# Minibinder edits against the molybdopterin synthase catalytic subunit

The target is the molybdopterin synthase catalytic subunit from Alphaproteobacteria.

Target sequence: MSVTLQPDDFDISSELDALIGGRTSVGAAVTFTGLVRDMVKDQRISAMTLEHYPAMAQAELERIEAEAHAKWPDLTDSRIIHRFGTLEPGDRIVLVITLSSHRQVAFEAAEFIMDFLKTRAPFWKKESLADGQSDWVKASLKDDEALDRWKEQ

Starting binder sequence: QRLYRHARLYIARDGDALKAWLKLGNRPPLDVSASYLQDANGNALYDYAEVERDGDNLNITLIAPDGSTRTLRVPIAPDPEELARRVEEAIRQ

Modelled complex:
Amino acid sequence: MSVTLQPDDFDISSELDALIGGRTSVGAAVTFTGLVRDMVKDQRISAMTLEHYPAMAQAELERIEAEAHAKWPDLTDSRIIHRFGTLEPGDRIVLVITLSSHRQVAFEAAEFIMDFLKTRAPFWKKESLADGQSDWVKASLKDDEALDRWKEQ
Amino acid sequence: QRLYRHARLYIARDGDALKAWLKLGNRPPLDVSASYLQDANGNALYDYAEVERDGDNLNITLIAPDGSTRTLRVPIAPDPEELARRVEEAIRQ
């Protein structure tokens, strides 16, 4: 399991192949990638800028990954890549890979990691609108509600 | 306020130095002194913190490696920088 924070894009197939590493005990692999959308609150954006403090972000993403492995002992391996800096609509933001012998474990762990990345990830972002304005994005109530389903487990 | 619903206190090593930050929603984190989060040799006293809003206060739970906890109750301030100072003062005792 590993976490990388980087400004550059990533290759999903290469990361997936490297993580599997030829292990035939892996029966399921889930990949998730988040993308920059072209619309926020019915307004077109021209860019999204993600800022972070490296030490703070690295530690928190590693904690989220470790919590997933603790919650699912059958989670064989995982990979998190999170980009930072200025991204444009269509750019990839994040990659989460989960490996397990069981597909349900791989799906659930990936969703858990993403739900907590959205609410605990120590990034702050500014969306630049097509009209030249920008604003810092606020956390959504929907993301808070997604976390509630994990509290019962 | 919504900012304080998503309050987080982070504790991590940055190189050799222990550091702490208060993050309020999508704002850039504010520095919080880690001087009282470490012993005389610089070893961290706590691995992480949990933050929960309780009315007009933030309840901050510091969790040590052995699972023991220290709870701080910090009155919420309108100014984020004043809130960070209150958190730092509460840690200091």
């Amino acid at each position: 399991m590993s976490v990388t924070l980087q400004p550059d894009d990533f290759d999903i197939s290469s990361e997936l192949d490297a993580l599997i590493g030829g292990r035939t005990s892996v029966g399921a692999a889930v990949t998730f990638t988040g993308l920059v959308r072209d619309m926020v609150k019915d307004q077109r954006i021209s860019a999204m800028t993600l800022e972070h403090y490296p030490a703070m972000a690295q530690a928190e993403l590693e904690r989220i990954e470790a919590e997933a492995h603790a919650k699912w002992p059958d989670l064989t391996d995982s990979r998190i890549i999170h980009r930072f800096g200025t991204l444009e609509p269509g750019d990839r933001i994040v990659l989460v890979i989960t490996l397990s012998s069981h597909r349900q474990v791989a799906f659930e762990a990936a969703e858990f990691i993403m739900d907590f990345l959205k609410t605990r990830a120590p990034f702050w972002k500014k969306e630049s609108l097509a009209d030249g304005q920008s604003d810092w994005v606020k956390a959504s109530l929907k993301d808070d509600e997604a976390l509630d389903r994990w509290k019962e487990q | 306020q919504r900012l304080y619903r998503h309050a987080r206190l982070y504790i991590a090593r940055d190189g050799d130095a222990l550091k702490a930050w208060l993050k309020l929603g999508n704002r850039p984190p504010l520095d919080v002194s880690a001087s009282y989060l470490q012993d005389a040799n610089g070893n961290a006293l706590y691995d992480y913190a949990e933050v929960e809003r309780d009315g007009d206060n933030l309840n901050i739970t510091l969790i040590a490696p052995d699972g023991s906890t220290r709870t701080l109750r910090v009155p919420i301030a309108p100014d984020p920088e004043e809130l960070a100072r209150r958190v730092e003062e509460a840690i200091r005792q």

All structures and binding effects here are computed, and none is measured.

## Design 1: phenylalanine in place of Tyr10, leucine in place of Arg13, glutamine in place of Asn26, phenylalanine in place of Tyr48

These binder edits sharply lower predicted affinity relative to the reference, the best design so far and initially the starting binder. No reliable pose emerges.

In the reference, Tyr10 on the binder's first strand lies against target Met56, Glu60 and Pro122 and hydrogen-bonds to the Arg120 backbone. Binder loop residue Asn26 bonds to the backbones of target Lys125 and Val137. Phenylalanine lacks tyrosine's hydroxyl and glutamine is longer than asparagine, so either could break these bonds. Binder Arg13 and Tyr48 change too, leaving the cause open.

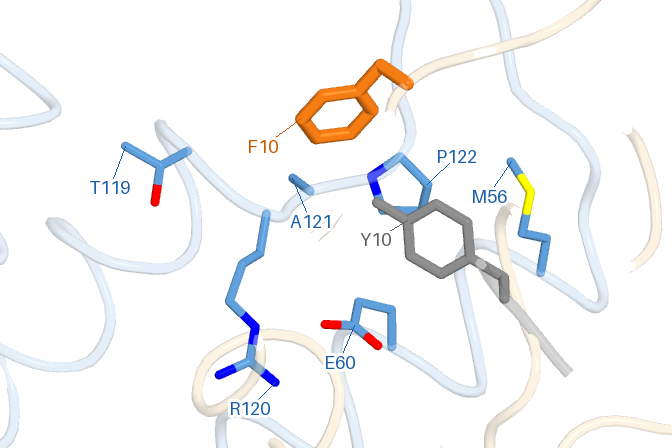
Phenylalanine in place of Tyr10, overlaid on the earlier pose near target Met56, Glu60, Arg120 and Pro122, with the old side chain gray, the new orange and the target blue. These views use one predicted model apiece and draw its polar contacts as dashes; the text follows the consensus of the predictions, so the two can differ.

## Design 2: glutamate in place of Tyr10, isoleucine in place of Arg27

This variant is predicted to associate far less readily than the reference and has no dependable pose. Binder Arg27 only grazes target Trp124, so suspicion falls on position 10. Glutamate there would remove the ring from target Met56 and Pro122 and put a negative charge near Glu60.

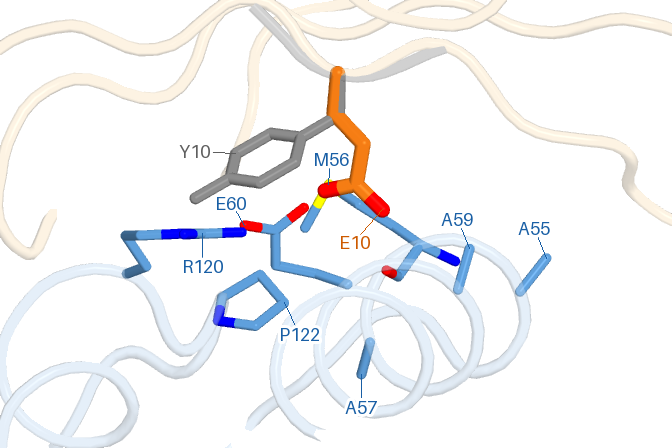
Glutamate in place of Tyr10, overlaid on the earlier pose near target Met56, Glu60, Arg120 and Pro122.

## Design 3: tyrosine in place of Arg5, leucine in place of Tyr10

With these edits, modelled association is strongly disfavored relative to the reference, and the binder cannot be placed with confidence. Its Arg5 makes only glancing contact with target Leu141 and Asp144. Leucine at position 10 is hydrophobic, but its side chain cannot hydrogen-bond. All three Tyr10 replacements lose the phenolic hydroxyl, suggesting that it matters, although none is tested alone.

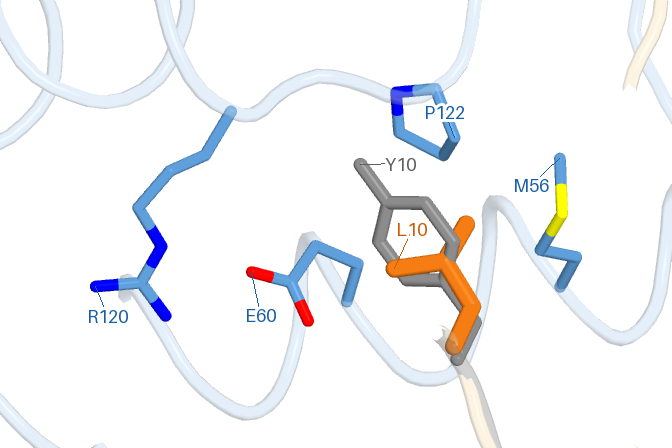
Leucine in place of Tyr10, overlaid on the earlier pose near target Met56, Glu60, Arg120 and Pro122.

## Design 4: glutamate in place of Arg13, tyrosine in place of Asp14

The predicted affinity of this pair trails far behind the reference, with no convincing pose. On the binder's first strand, Asp14 rests on the target's helical Ala55, which Arg13 just brushes. A bulky ring or the charge reversal could disturb this edge, but such light contacts do not explain so large a loss.

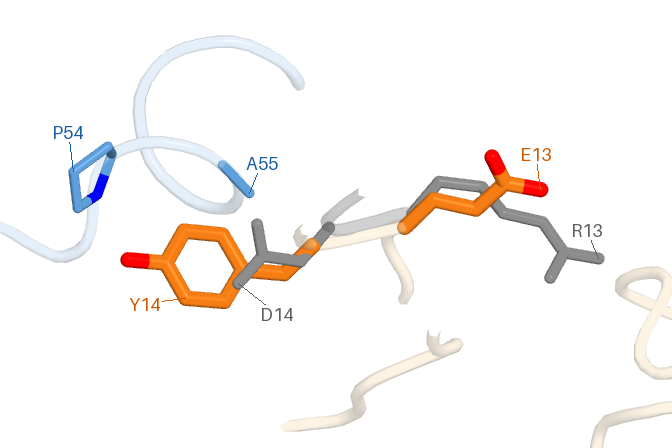
Glutamate in place of Arg13 and tyrosine in place of Asp14, near target Pro54 and Ala55.

## Design 5: arginine in place of Lys23, glycine in place of Asn26

This variant is predicted to be a much weaker binder than the reference, and its position is uncertain. Lys23, on the binder's second strand, normally lies against target Pro122 and Trp124 and bonds to the Phe123 backbone. Arginine keeps the charge but is bulkier. Glycine removes the binder's Asn26 side chain, which contacts target Trp124, Trp136 and Val137, and may loosen the loop. Either edit could be responsible.

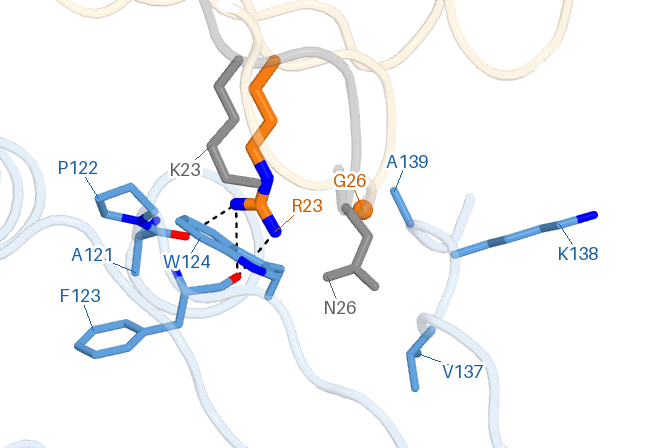
Arginine in place of Lys23 and glycine in place of Asn26, near target Pro122, Phe123, Trp124 and Val137.

## Design 6: glutamate in place of Tyr4, methionine in place of Lys23

Compared with the reference, the binder carrying these edits gains predicted affinity. Both are carried forward in the new reference.

Binder Met23 keeps the packing against target Pro122 and Trp124 but gives up the bond to Phe123. A flexible, uncharged chain plausibly suits these rings because it covers them without burying a charge. Binder position 4 has no stable target contact before or after, though its contribution cannot be separated.

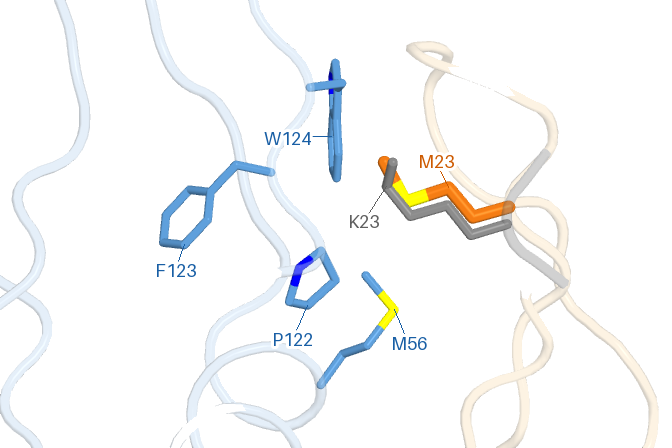
Methionine in place of Lys23, near target Met56, Pro122, Phe123 and Trp124.

## Design 7: lysine in place of Arg13, histidine in place of Asp14

Predicted affinity falls steeply from the reference with these edits. Binder Lys13 brushes target Ala55 as arginine does, but His14 loses aspartate's contact with it. The pose shifts, and binder Met23 leaves target Pro122. Since position 13 keeps its charge, losing Asp14 is the likelier cause.

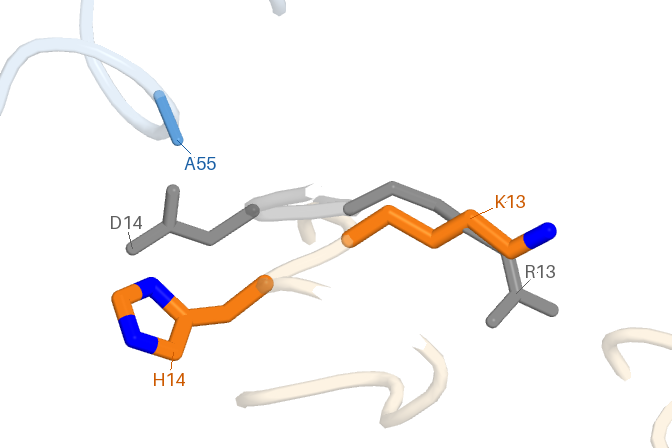
Lysine in place of Arg13 and histidine in place of Asp14, near target Ala55.

## Design 8: phenylalanine in place of Ile11, proline in place of Asp14

In the model, this variant associates much less readily than the reference and finds no reliable pose. Binder Ile11 only skims target Arg63, while Asp14 sits against Ala55. Proline has no backbone NH and could distort the strand that carries binder Tyr10, though the larger ring at position 11 may also contribute.

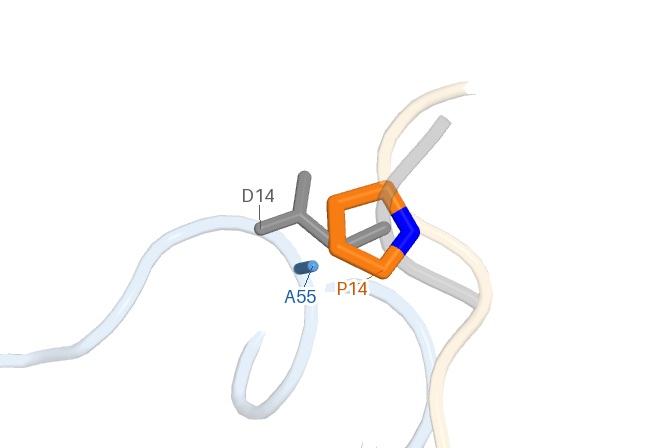
Proline in place of Asp14, overlaid on the earlier pose near target Ala55.

## Design 9: arginine in place of Pro28, glutamate in place of Tyr48

For the binder carrying this pair, predicted association is disfavored relative to the reference.

Binder Arg28 keeps proline's contact with target Trp124, reaches Tyr53 and forms a salt bridge with Glu51. Binder Glu48 still lies against target Arg63 and adds a salt bridge to it, but sits near the like-charged Glu67. The pose also moves: binder Met23 loses target Pro122, and binder Asn26 loses both Trp124 and its bond to Lys125. The new charge pairs apparently do not repay those losses.

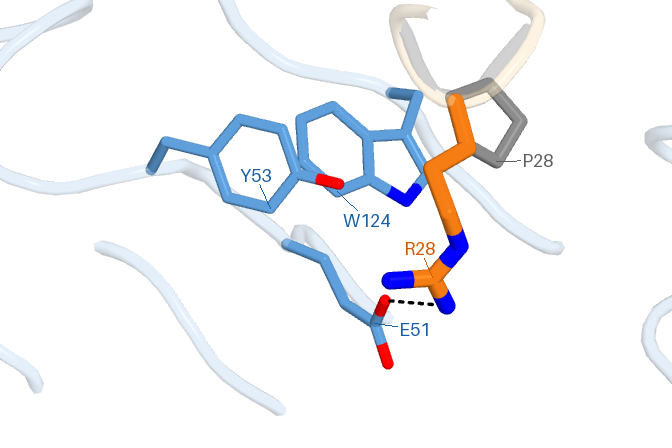
Arginine in place of Pro28 near target Glu51, Tyr53 and Trp124, with the old binder overlaid on the new pose.

## Design 10: isoleucine in place of Asn26, tyrosine in place of Pro28

The computed affinity conferred by these edits is far below the reference, and no trustworthy pose results. Isoleucine cannot make the side-chain hydrogen bonds that binder Asn26 offers the target backbone. Tyrosine swaps the compact, rigid Pro28 for a large ring beside target Trp124. Either could unsettle this binder loop.

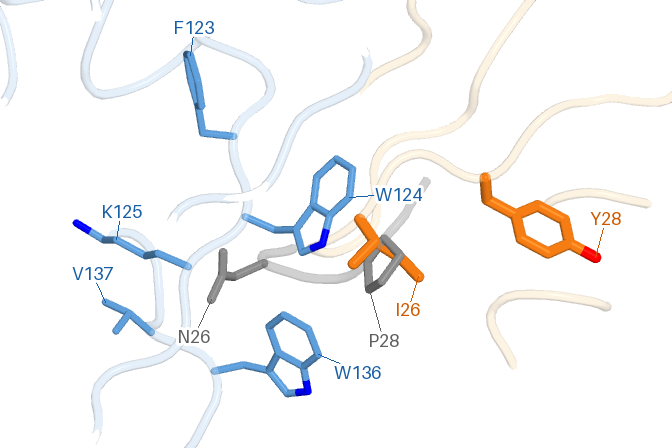
Isoleucine in place of Asn26 and tyrosine in place of Pro28, overlaid on the earlier pose near target Trp124, Lys125, Trp136 and Val137.

## Design 11: lysine in place of Arg8, methionine in place of Ile11, glutamate in place of Asp14, phenylalanine in place of Pro29

This variant is expected to bind far more weakly than the reference, with no clear placement. In the reference, binder Arg8 lies against target Arg120, and binder Pro29 nestles among target Tyr53, Met56 and Trp124. Phenylalanine may be too large for that spot, but the edits at positions 8, 11 and 14 prevent a firm attribution.

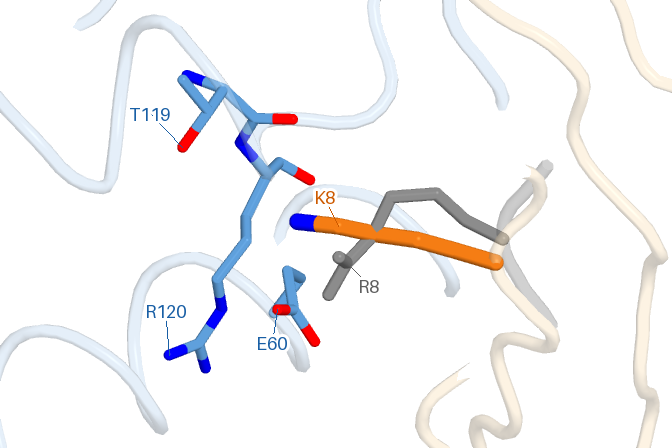
Lysine in place of Arg8, overlaid on the earlier pose near target Glu60, Thr119 and Arg120.

## Design 12: leucine in place of His6, proline in place of Ala7

Against the reference, this binder shows a gain in predicted affinity. It becomes the reference, with both edits kept.

Binder His6 contacts target Ala139 and hydrogen-bonds to Asp144, whereas neither new loop residue touches the target consistently. The pose shifts, and binder Met23 gains packing against target Phe123. The benefit may be indirect, perhaps from a stiffer loop that lets the binder settle differently.

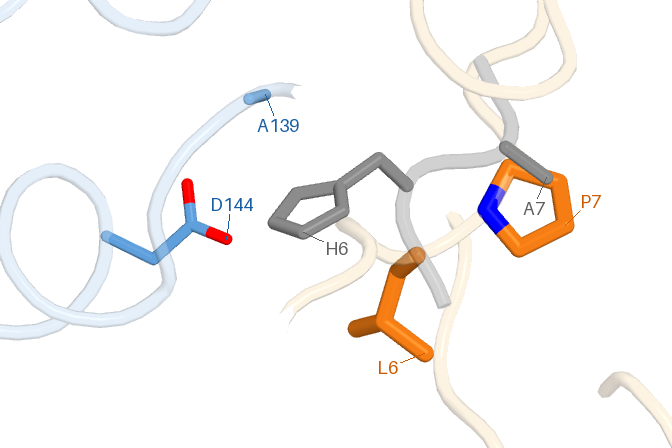
Leucine in place of His6 and proline in place of Ala7, near target Ala139 and Asp144.

## Design 13: isoleucine in place of Val32, asparagine in place of Tyr48, aspartate in place of Pro78, isoleucine in place of Val87

These edits raise predicted affinity above the reference, and all four pass into the new reference.

Asn48, on the binder's third strand, keeps tyrosine's packing against target Arg63 and adds a hydrogen bond to it. The backbone of binder Ile11 also gains a bond to Arg63. A small neutral amide may suit this site by engaging the arginine without repelling target Glu67. Binder Asp78 just grazes target Leu147 and Trp150, and neither new isoleucine makes lasting contact. No edit is isolated, so the credit remains uncertain.

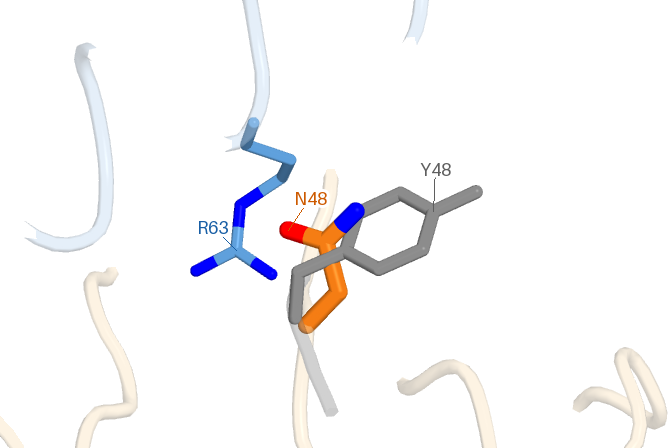
Asparagine in place of Tyr48 near target Arg63, with the old binder overlaid on the new pose.

## Design 14: glutamate in place of Met23, alanine in place of Pro28

This variant is modelled to associate far less readily than the reference and lacks a credible pose. Glutamate would put a carboxylate where binder Met23 covers target Pro122, Phe123 and Trp124. Alanine would give up the ring that binder Pro28 sets against Trp124. Both edits plausibly weaken the same hydrophobic patch.

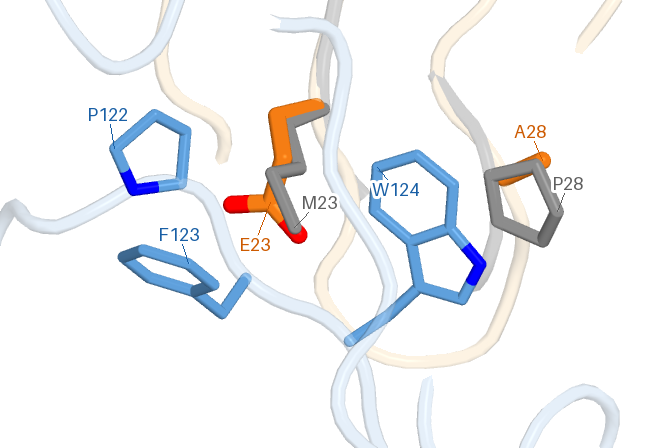
Glutamate in place of Met23 and alanine in place of Pro28, overlaid on the earlier pose near target Pro122, Phe123 and Trp124.

## Design 15: proline in place of Arg2, valine in place of Asn26, leucine in place of Ile76, arginine in place of Leu83

With these edits, predicted association is heavily disfavored relative to the reference. The pose shifts, and all four positions lose their target contacts. Binder position 2 leaves target Arg149, position 26 leaves Trp124 and Lys125, and positions 76 and 83 leave Trp150. Valine cannot reproduce asparagine's hydrogen bonding, and arginine puts charge at a hydrophobic contact, but their separate effects are unknown.

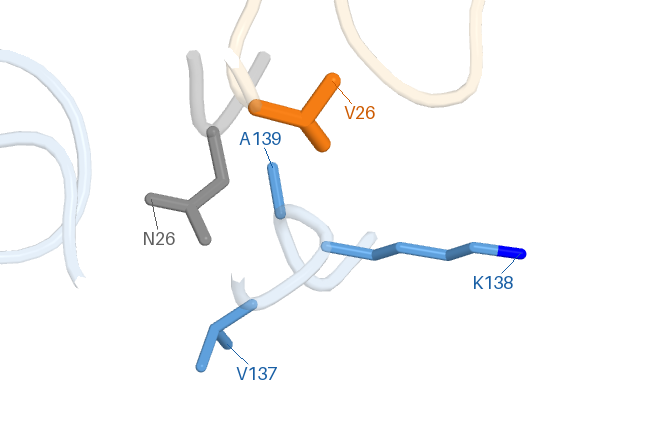
Valine in place of Asn26 near target Val137, Lys138 and Ala139, with the old binder overlaid on the new pose.

## Overall result and target preferences

Design 13 is the best overall, combining its edits with those of designs 6 and 12. Its interface is confidently modelled, and its predicted binding is far better than the starting binder's.

Final binder sequence: QRLERLPRLYIARDGDALKAWLMLGNRPPLDISASYLQDANGNALYDNAEVERDGDNLNITLIAPDGSTRTLRVPIADDPEELARRIEEAIRQ

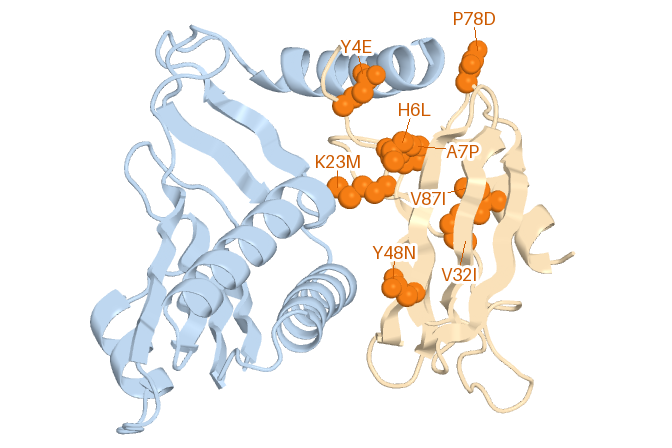
The final complex, with the target pale blue, the binder pale orange and side chains that differ from the start as orange spheres.

The predictions favor tyrosine at binder position 10, packed against target Met56, Glu60 and Pro122 and bonded to the Arg120 backbone. They favor hydrophobic cover for target Tyr53, Met56 and Pro122 through Trp124, supplied by binder Trp21, Met23, Pro28 and Pro29. Small polar side chains suit the edges: binder Asn26 at target Lys125, Asp14 at Ala55 and Asn48 at Arg63. Aliphatic binder residues 76 and 83 cover target Trp150.

Because edits always come in groups, these preferences are inferences. The predictions argue against replacing binder Tyr10, Asp14, Asn26 or the prolines at 28 and 29, placing charge at position 23, or gaining salt bridges at the cost of the central packing.